# Tuning a helical minibinder against a Streptomyces DUF4158 protein

The target was a DUF4158 domain-containing protein from Streptomyces, possibly just one domain of it. Its binding site combined nonpolar and charged helical surfaces with an arginine-bearing loop.

Target sequence: MARTPLDLDELVEHWTLLKDEQALVSGKRGATRLGLAVLLKFYTQYGRFPRNRAELPGEAVEFVARSVQVPASELWVRWSAGRRRCTGRGR

The 90-residue starting minibinder: SMSRLRKAIERFFRIEERKGRLSERKKRIYRKIERAYRRYGDGEEFKRILERLLAGDKEFVARFLLVYAVYMFGFGPEEFDELLDDDFFQ

In silico complex, binder last:
């Protein structure tokens, strides 16, 4: 289970934005839209927030990314850039 | 010093209050979150309590998750202010 890749049925069932969820993310763009969508689906599936980036399954992020038309790399790039700014800001 | 998670929670509830979206029930939720933080700090016990207290209203959780995404994925305060513009939740 922990080492099995997510199959298509699992992606469709747990990582497809429902109508109300699409409405919740529809006003966002780019990494914000993708990040919100991924976190919302994680929360609805697991009942908790992810503690770190590694908890977000790569297959799930890619599946959500395609459905909201935002490259998954935008999420990871923002994470890396923001952490550097917060740690050593302006220098 | 106050953690990024604690700052996100405080900012979120201030925004909800300013926008008139903070019912008496949600004010009680915020007070419970503050008590849990004082008792448990920023550990797993606190996070579990936080997640339980926020449950039940998907729109409310989604608005919080946007703030959480900023802190989890490292968006700075300037980006955070842009993301919390008055119209990001209709």
């Amino acid at each position: 289970m922990a080492r099995t890749p997510l199959d298509l049925d699992e992606l469709v069932e747990h990582w497809t934005l429902l109508k109300d969820e699409q409405a919740l993310v529809s006003g966002k763009r780019g990494a914000t839209r993708l990040g919100l969508a991924v976190l919302l689906k994680f929360y609805t599936q697991y009942g908790r927030f992810p503690r770190n980036r590694a908890e977000l399954p790569g297959e799930a992020v890619e599946f959500v990314a395609r459905s909201v038309q935002v490259p998954a790399s935008e999420l990871w790039v923002r994470w890396s850039a923001g952490r550097r700014r917060c740690t050593g800001r302006g220098r | 010093s106050m953690s990024r998670l604690r700052k996100a929670i405080e900012r979120f509830f201030r925004i909800e209050e300013r926008k008139g979206r903070l019912s008496e029930r949600k004010k009680r939720i915020y007070r419970k979150i503050e008590r849990a933080y004082r008792r448990y700090g920023d550990g797993e016990e606190f996070k579990r309590i936080l997640e339980r207290l926020l449950a039940g209203d998907k729109e409310f959780v989604a608005r919080f998750l946007l703030v959480y995404a900023v802190y989890m994925f490292g968006f700075g305060p300037e980006e955070f202010d842009e993301l919390l513009d008055d119209d990001f939740f209709q």

Binder helix 3 lay beside target Phe49 and Arg51, while helix 4 crossed target Leu24, Leu39, Leu40 and Tyr43. All structures and binding outcomes here were predicted by a model, and none was measured experimentally. Each trial introduced one or more mutations into the incumbent, the best binder up to that point.

## Helix 4 and the loops beyond it

In the first trial, A62S+Y68E was strongly disfavored by the calculation. Binder Ala62 had rested against target Leu24, while Tyr68 had lain against target Phe49 and hydrogen-bonded to the Pro50 backbone. The variant could not be placed with confidence. Both mutations made nonpolar contacts more polar, a plausible cost, but their effects could not be separated.

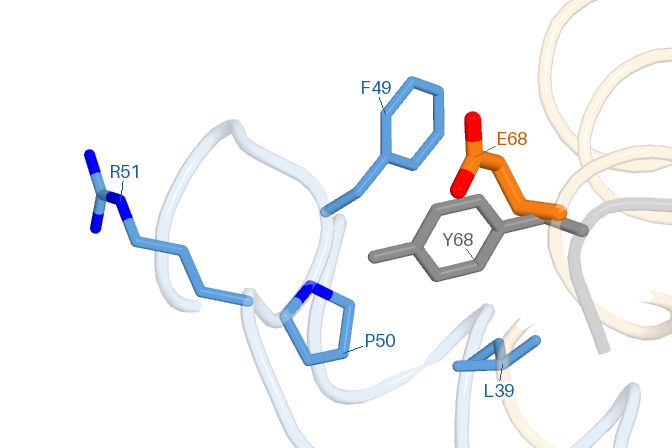
Y68E is shown near target Leu39, Phe49, Pro50 and Arg51, with the old side chain gray, the new one orange and target residues blue. Dashes in these pictures mark polar contacts in a single prediction; the text goes by what most predictions agree on, which may be fewer bonds.

E59K left predicted binding essentially unchanged. Glutamate and lysine at this helix 4 position both touched target Leu24. Each has a flexible hydrocarbon stem, which probably mattered more than the charge at its tip.

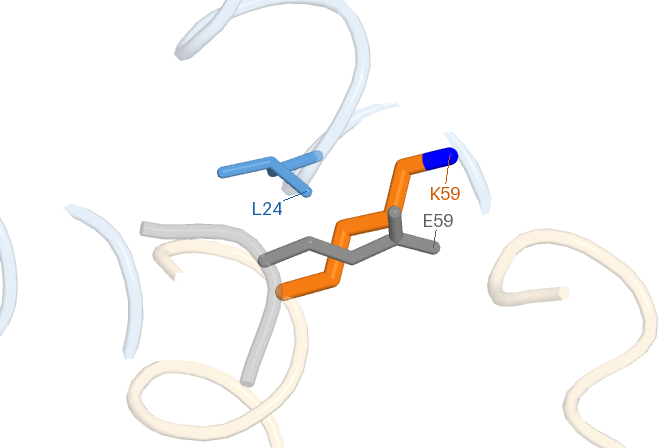
E59K is shown beside target Leu24.

G76Y was predicted to improve binding and became the incumbent. The glycine, in the loop after helix 4, had made no lasting contact, whereas tyrosine grazed target Arg78, Gly82 and Arg85. Binder Phe75 and the backbone of binder Glu78 also reached target Thr32, although binder Glu79 lost its salt bridge to target Arg78. Since the ring's own contacts were light, replacing flexible glycine may have helped partly by settling the loop.

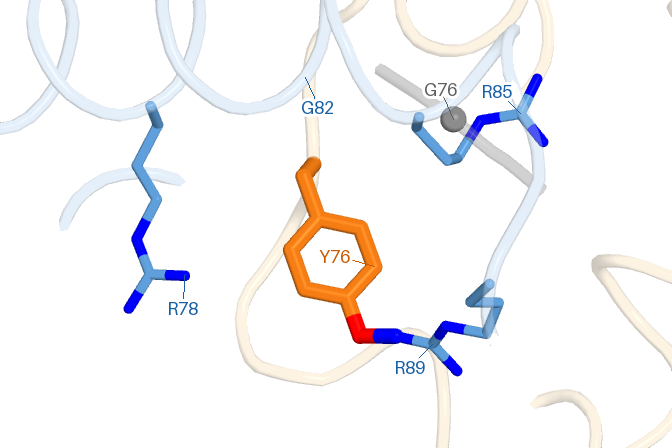
G76Y is shown near target Arg78, Gly82, Arg85 and Arg89, with the old binder laid onto the new pose.

With L66A, predicted binding was reduced. Leucine on helix 4 had nestled against target Thr32 and Leu36, but alanine only brushed Leu36. The backbone hydrogen bond from binder Glu78 to target Thr32 also disappeared. New contacts elsewhere, including binder Tyr76 with target Arg83, apparently did not compensate for the shortened side chain.

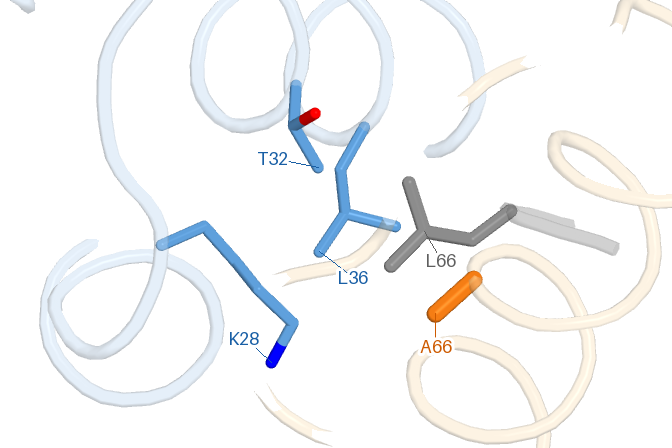
L66A is shown with target Lys28, Thr32 and Leu36.

F89Y made no appreciable difference to predicted binding. In the binder's tail, phenylalanine had touched target Arg85, while tyrosine found no consistent partner. That contact therefore seemed dispensable.

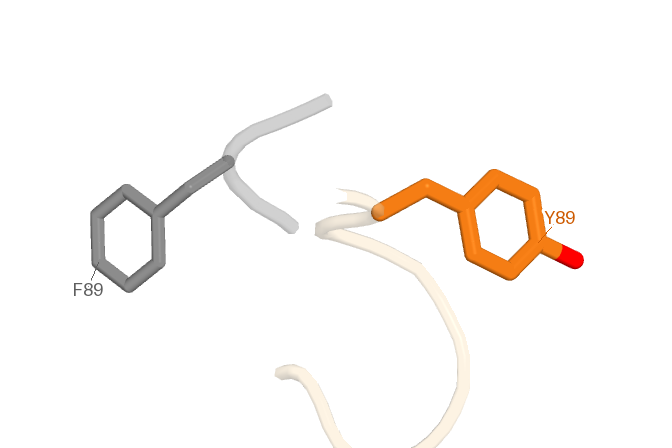
F89Y is shown with the old binder laid onto the new pose and no target residue close enough to draw.

Next door, F88W was likewise neutral in the calculation. Neither ring held a steady contact with the target, so the extra aromatic surface had little to offer. Binder Phe75 and Glu78 lost touch with target Thr32 at no evident cost, cautioning against crediting those contacts for the earlier gain.

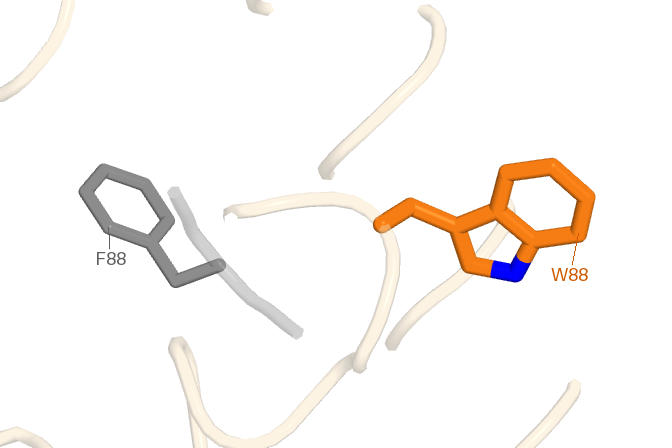
F88W is shown with the old binder laid onto the new pose and no target residue within drawing range.

## The binding face of helix 4

V61M+Y68W was predicted to diminish binding sharply. Like the valine before it, binder Met61 touched target Tyr43, and Trp68 retained tyrosine's contact with target Phe49 and hydrogen bond to the Pro50 backbone. Elsewhere, binder Leu50 left target Phe49 and binder Lys58 stopped resting against target Glu21. The larger side chains may have strained the fit, but the contacts did not clearly explain so large a drop or single out either mutation.

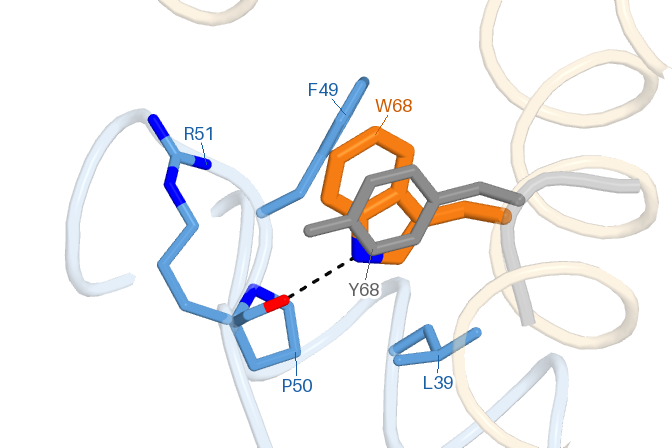
Y68W is shown with target Leu39, Phe49, Pro50 and Arg51.

The calculation favored K58L+F73L, which became the incumbent and carried G76Y forward. Binder Lys58 had formed salt bridges with target Asp20 and Glu21 while touching Leu24 and Leu40. Leucine gave up the bridges, kept those nonpolar contacts and added target Tyr43. At the far end of helix 4, binder Phe73 had spanned target Pro50 through Arg53 and Trp79, whereas Leu73 touched only Asn52.

Burying leucine in a hydrophobic patch may have been worth more than salt bridges, which must compete with water. However, neither mutation was tested alone, so the gain belonged to the pair.

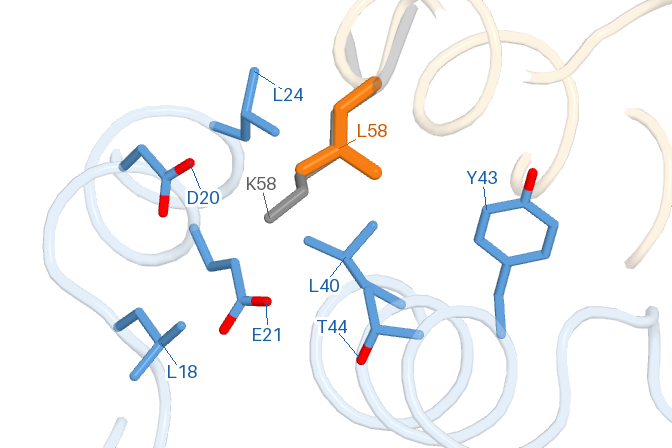
K58L is shown among target Leu18, Asp20, Glu21, Leu24, Leu40, Tyr43 and Thr44.

A55V+A62L made the binder far less likely to bind, by the model. Binder Ala55, in the loop before helix 4, had skimmed target Tyr43, and Ala62 had sat lightly against target Leu24, Leu36 and Leu40. Neither replacement kept a steady contact. One or both alanines may have occupied a space too tight for a branched side chain.

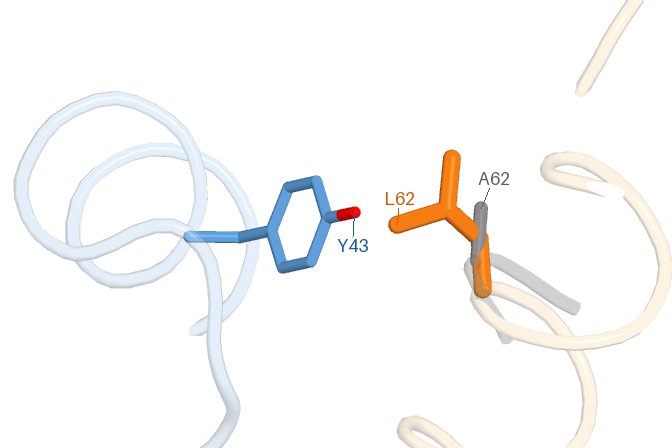
A62L is shown with target Tyr43, the old binder laid onto the new pose.

L66W was predicted to impair binding. Tryptophan still met target Thr32, as leucine had, but binder Leu65, Phe75 and Tyr76 lost their respective contacts with target Leu39, Arg78 and Arg85. The bulky ring may have displaced its neighbors. Together with the alanine result, this suggested a preference for medium size at position 66.

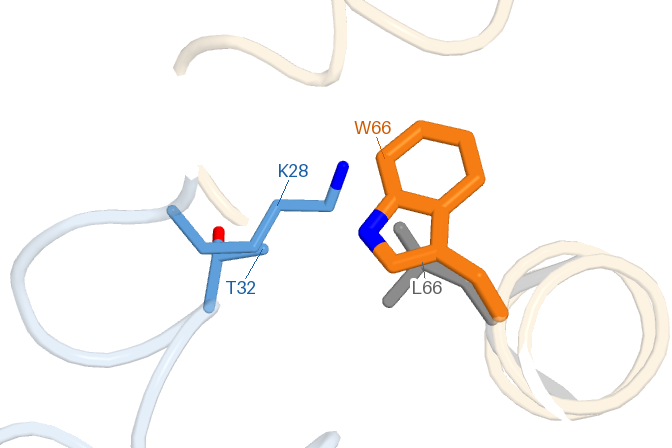
L66W is shown beside target Lys28 and Thr32.

## Helix 3 and the interface margins

After K47Y+L84F, predicted binding was about the same. Tyrosine on helix 3 preserved lysine's contact with target Arg51 while removing a positive charge from beside it. Position 84, on helix 5, had no regular target contact with either side chain. Relieving the apparent repulsion thus brought no visible benefit in this pairing.

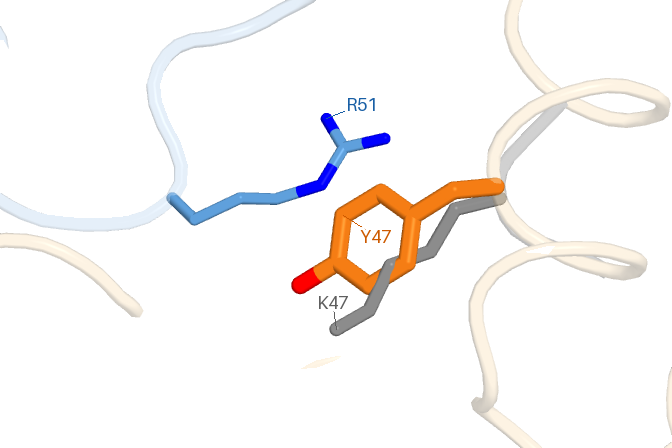
K47Y is shown next to target Arg51.

A55G had no clear effect on predicted binding. Glycine, like alanine, only grazed target Tyr43. Binder Leu58 lost its contact with that tyrosine while Leu73 gained one with target Trp79. The alanine's methyl group appeared to contribute little.

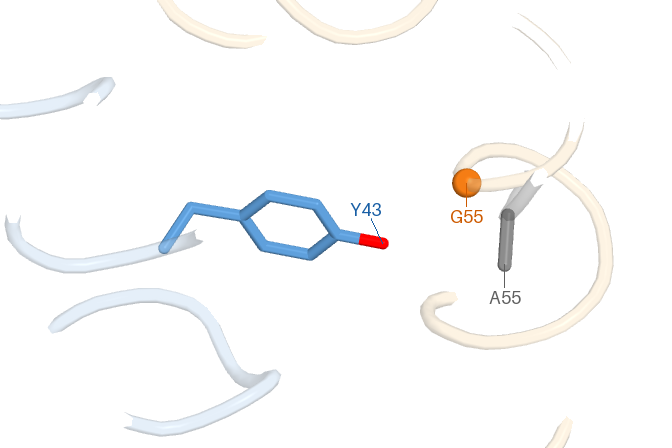
A55G is shown near target Tyr43.

The calculation neither favored nor disfavored E51Y. Glutamate on helix 3 had lain against target Arg48 and Phe49, hydrogen-bonded to the Phe49 backbone and formed a salt bridge with Arg51. Tyrosine kept all of this except the bridge. Binder Glu44 also lost its bridge to target Arg51, while binder Val61 gained contact with target Phe49. Charge pairing here seemed replaceable when packing and the hydrogen bond survived.

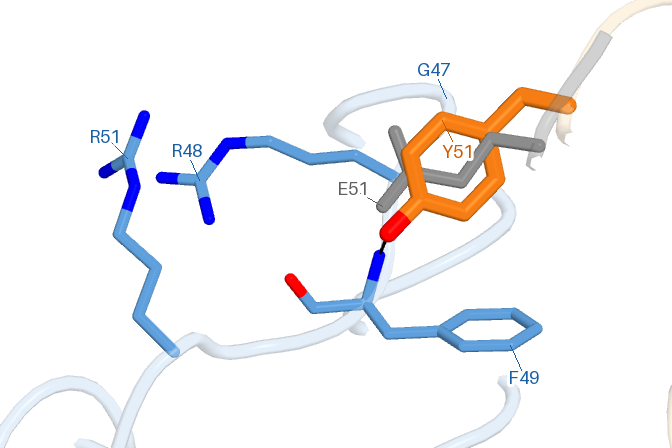
E51Y is shown with target Gly47, Arg48, Phe49 and Arg51.

Predicted binding held steady with Y76F. The loop tyrosine had leaned on target Arg85, and phenylalanine settled against target Gly82 instead. The advantage over glycine therefore probably did not depend on the hydroxyl group.

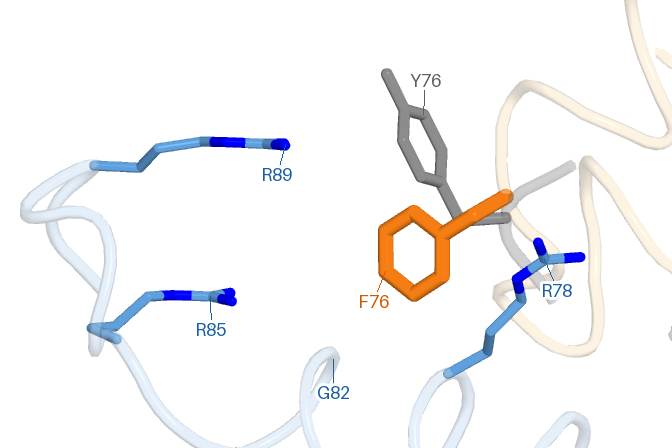
Y76F is shown near target Arg78, Gly82, Arg85 and Arg89.

## Both ends of helix 4 and the target's Arg51 loop

L73E+F88V greatly reduced predicted binding. Binder residue 73 moved from target Asn52 to Trp79, and Val88 reached target Lys28, where phenylalanine had lacked a stable partner. The whole pose shifted, separating binder Leu50, Leu66 and Phe75 from target Phe49, Thr32 and Ala31, respectively. A carboxylate beside a nonpolar ring may have been costly, though the valine could also have contributed.

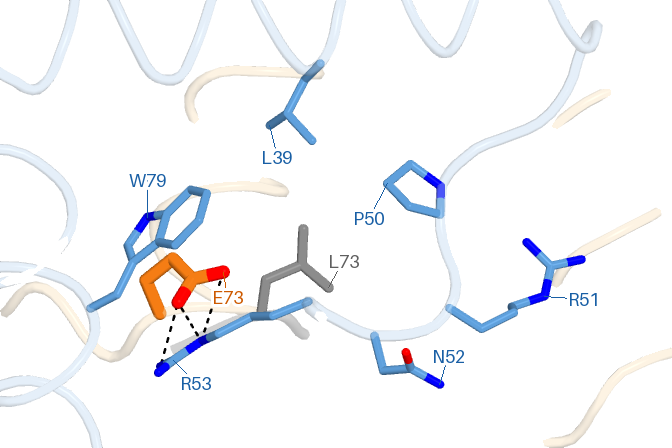
L73E is shown with target Leu39, Pro50, Arg51, Asn52, Arg53 and Trp79.

E59W was predicted to impair binding severely. Glutamate had rested against target Leu24, but with tryptophan the model found no reliable arrangement of the complex. Since lysine had been tolerated earlier, the rigid, bulky ring was a likelier problem than the loss of negative charge.

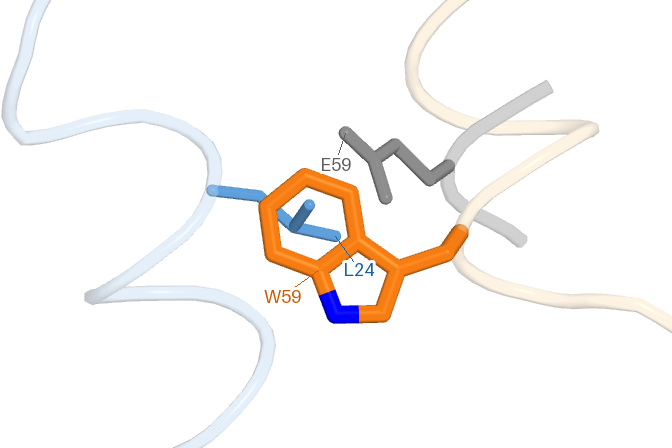
E59W is shown beside target Leu24.

The calculation heavily disfavored E44K+E51R. Both helix 3 glutamates had formed salt bridges with target Arg51, and the variant yielded no trustworthy pose. The tyrosine trial had shown that these bridges could be lost, so repulsion from added positive charge near target Arg48 and Arg51 was a plausible explanation. Neither reversal was tested separately.

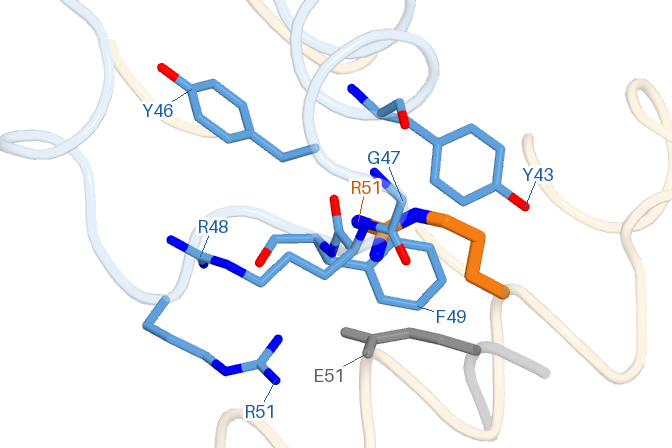
E51R is shown with target Tyr43, Tyr46, Gly47, Arg48, Phe49 and Arg51, the variant laid onto the earlier design's pose.

E51D was predicted to diminish binding. Aspartate kept the salt bridge to target Arg51 and the contacts with Arg48 and Phe49, but the shorter side chain lost the hydrogen bond to the Phe49 backbone. Binder Leu50 also left target Phe49, as it had with the tolerated tyrosine. Reaching the backbone thus appeared more valuable than keeping the charge.

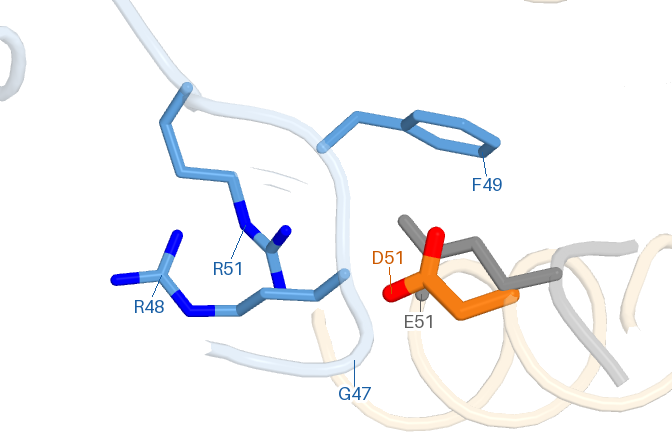
E51D is shown with target Gly47, Arg48, Phe49 and Arg51.

With L58F, predicted binding fell steeply. Leucine had fitted among target Leu24, Leu40 and Tyr43, whereas the phenylalanine variant could not be positioned with any certainty. Both residues are hydrophobic, so the ring's size or flat shape probably did not suit the patch.

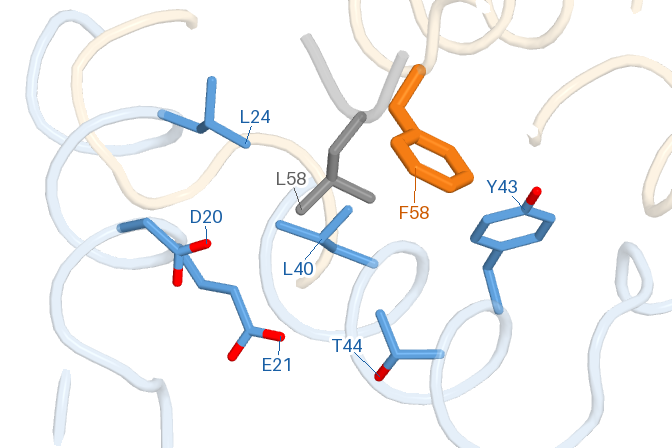
L58F is shown near target Asp20, Glu21, Leu24, Leu40, Tyr43 and Thr44, the variant laid onto the earlier design's pose.

## The interface as a whole

The best design carried K58L+F73L+G76Y. Its interface was confidently modelled, and its predicted binding was greatly improved over the start.

Final sequence: SMSRLRKAIERFFRIEERKGRLSERKKRIYRKIERAYRRYGDGEEFKRILERLLAGDLEFVARFLLVYAVYMLGFYPEEFDELLDDDFFQ

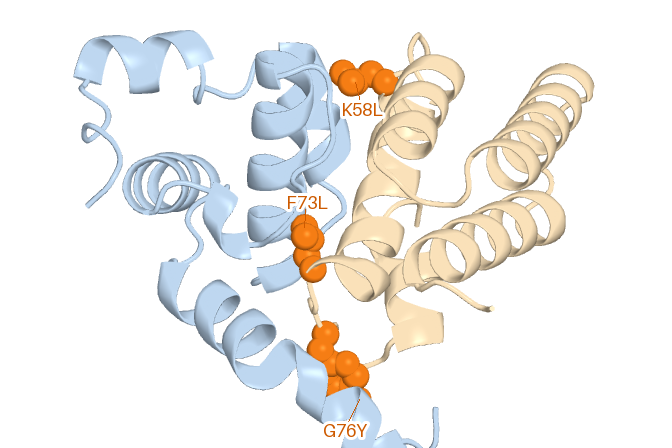
The final complex is shown with the target pale blue, the binder pale orange and the side chains that differ from the start as orange spheres.

The predictions favored a closely fitted nonpolar core. Binder Leu50, Leu54, Phe64, Leu65 and Tyr68 gathered around target Phe49, while Leu58, Val61 and Leu65 covered the patch formed by target Leu24, Leu39, Leu40 and Tyr43. Much of this core was never mutated, so its importance was inferred from contacts. Leucine suited binder positions 58 and 66, and also 73, though the gains at 58 and 73 came only as a pair.

At the edges, the model preferred a side chain at binder position 51 that could hydrogen-bond to the target Phe49 backbone, either glutamate or tyrosine. It accepted flexible residues of either charge at 59 and favored an aromatic ring over glycine at 76, beside binder Phe75 and its broad contact with the target helices.

The changes to avoid, by these predictions, were bulky rings at binder positions 58, 59 and 66, and shorter side chains at 51 and 66. Paired mutations also argued for keeping 55 and 62 small, retaining Val61 and Tyr68, leaving 73 uncharged, and not turning both 44 and 51 positive opposite the target's arginines.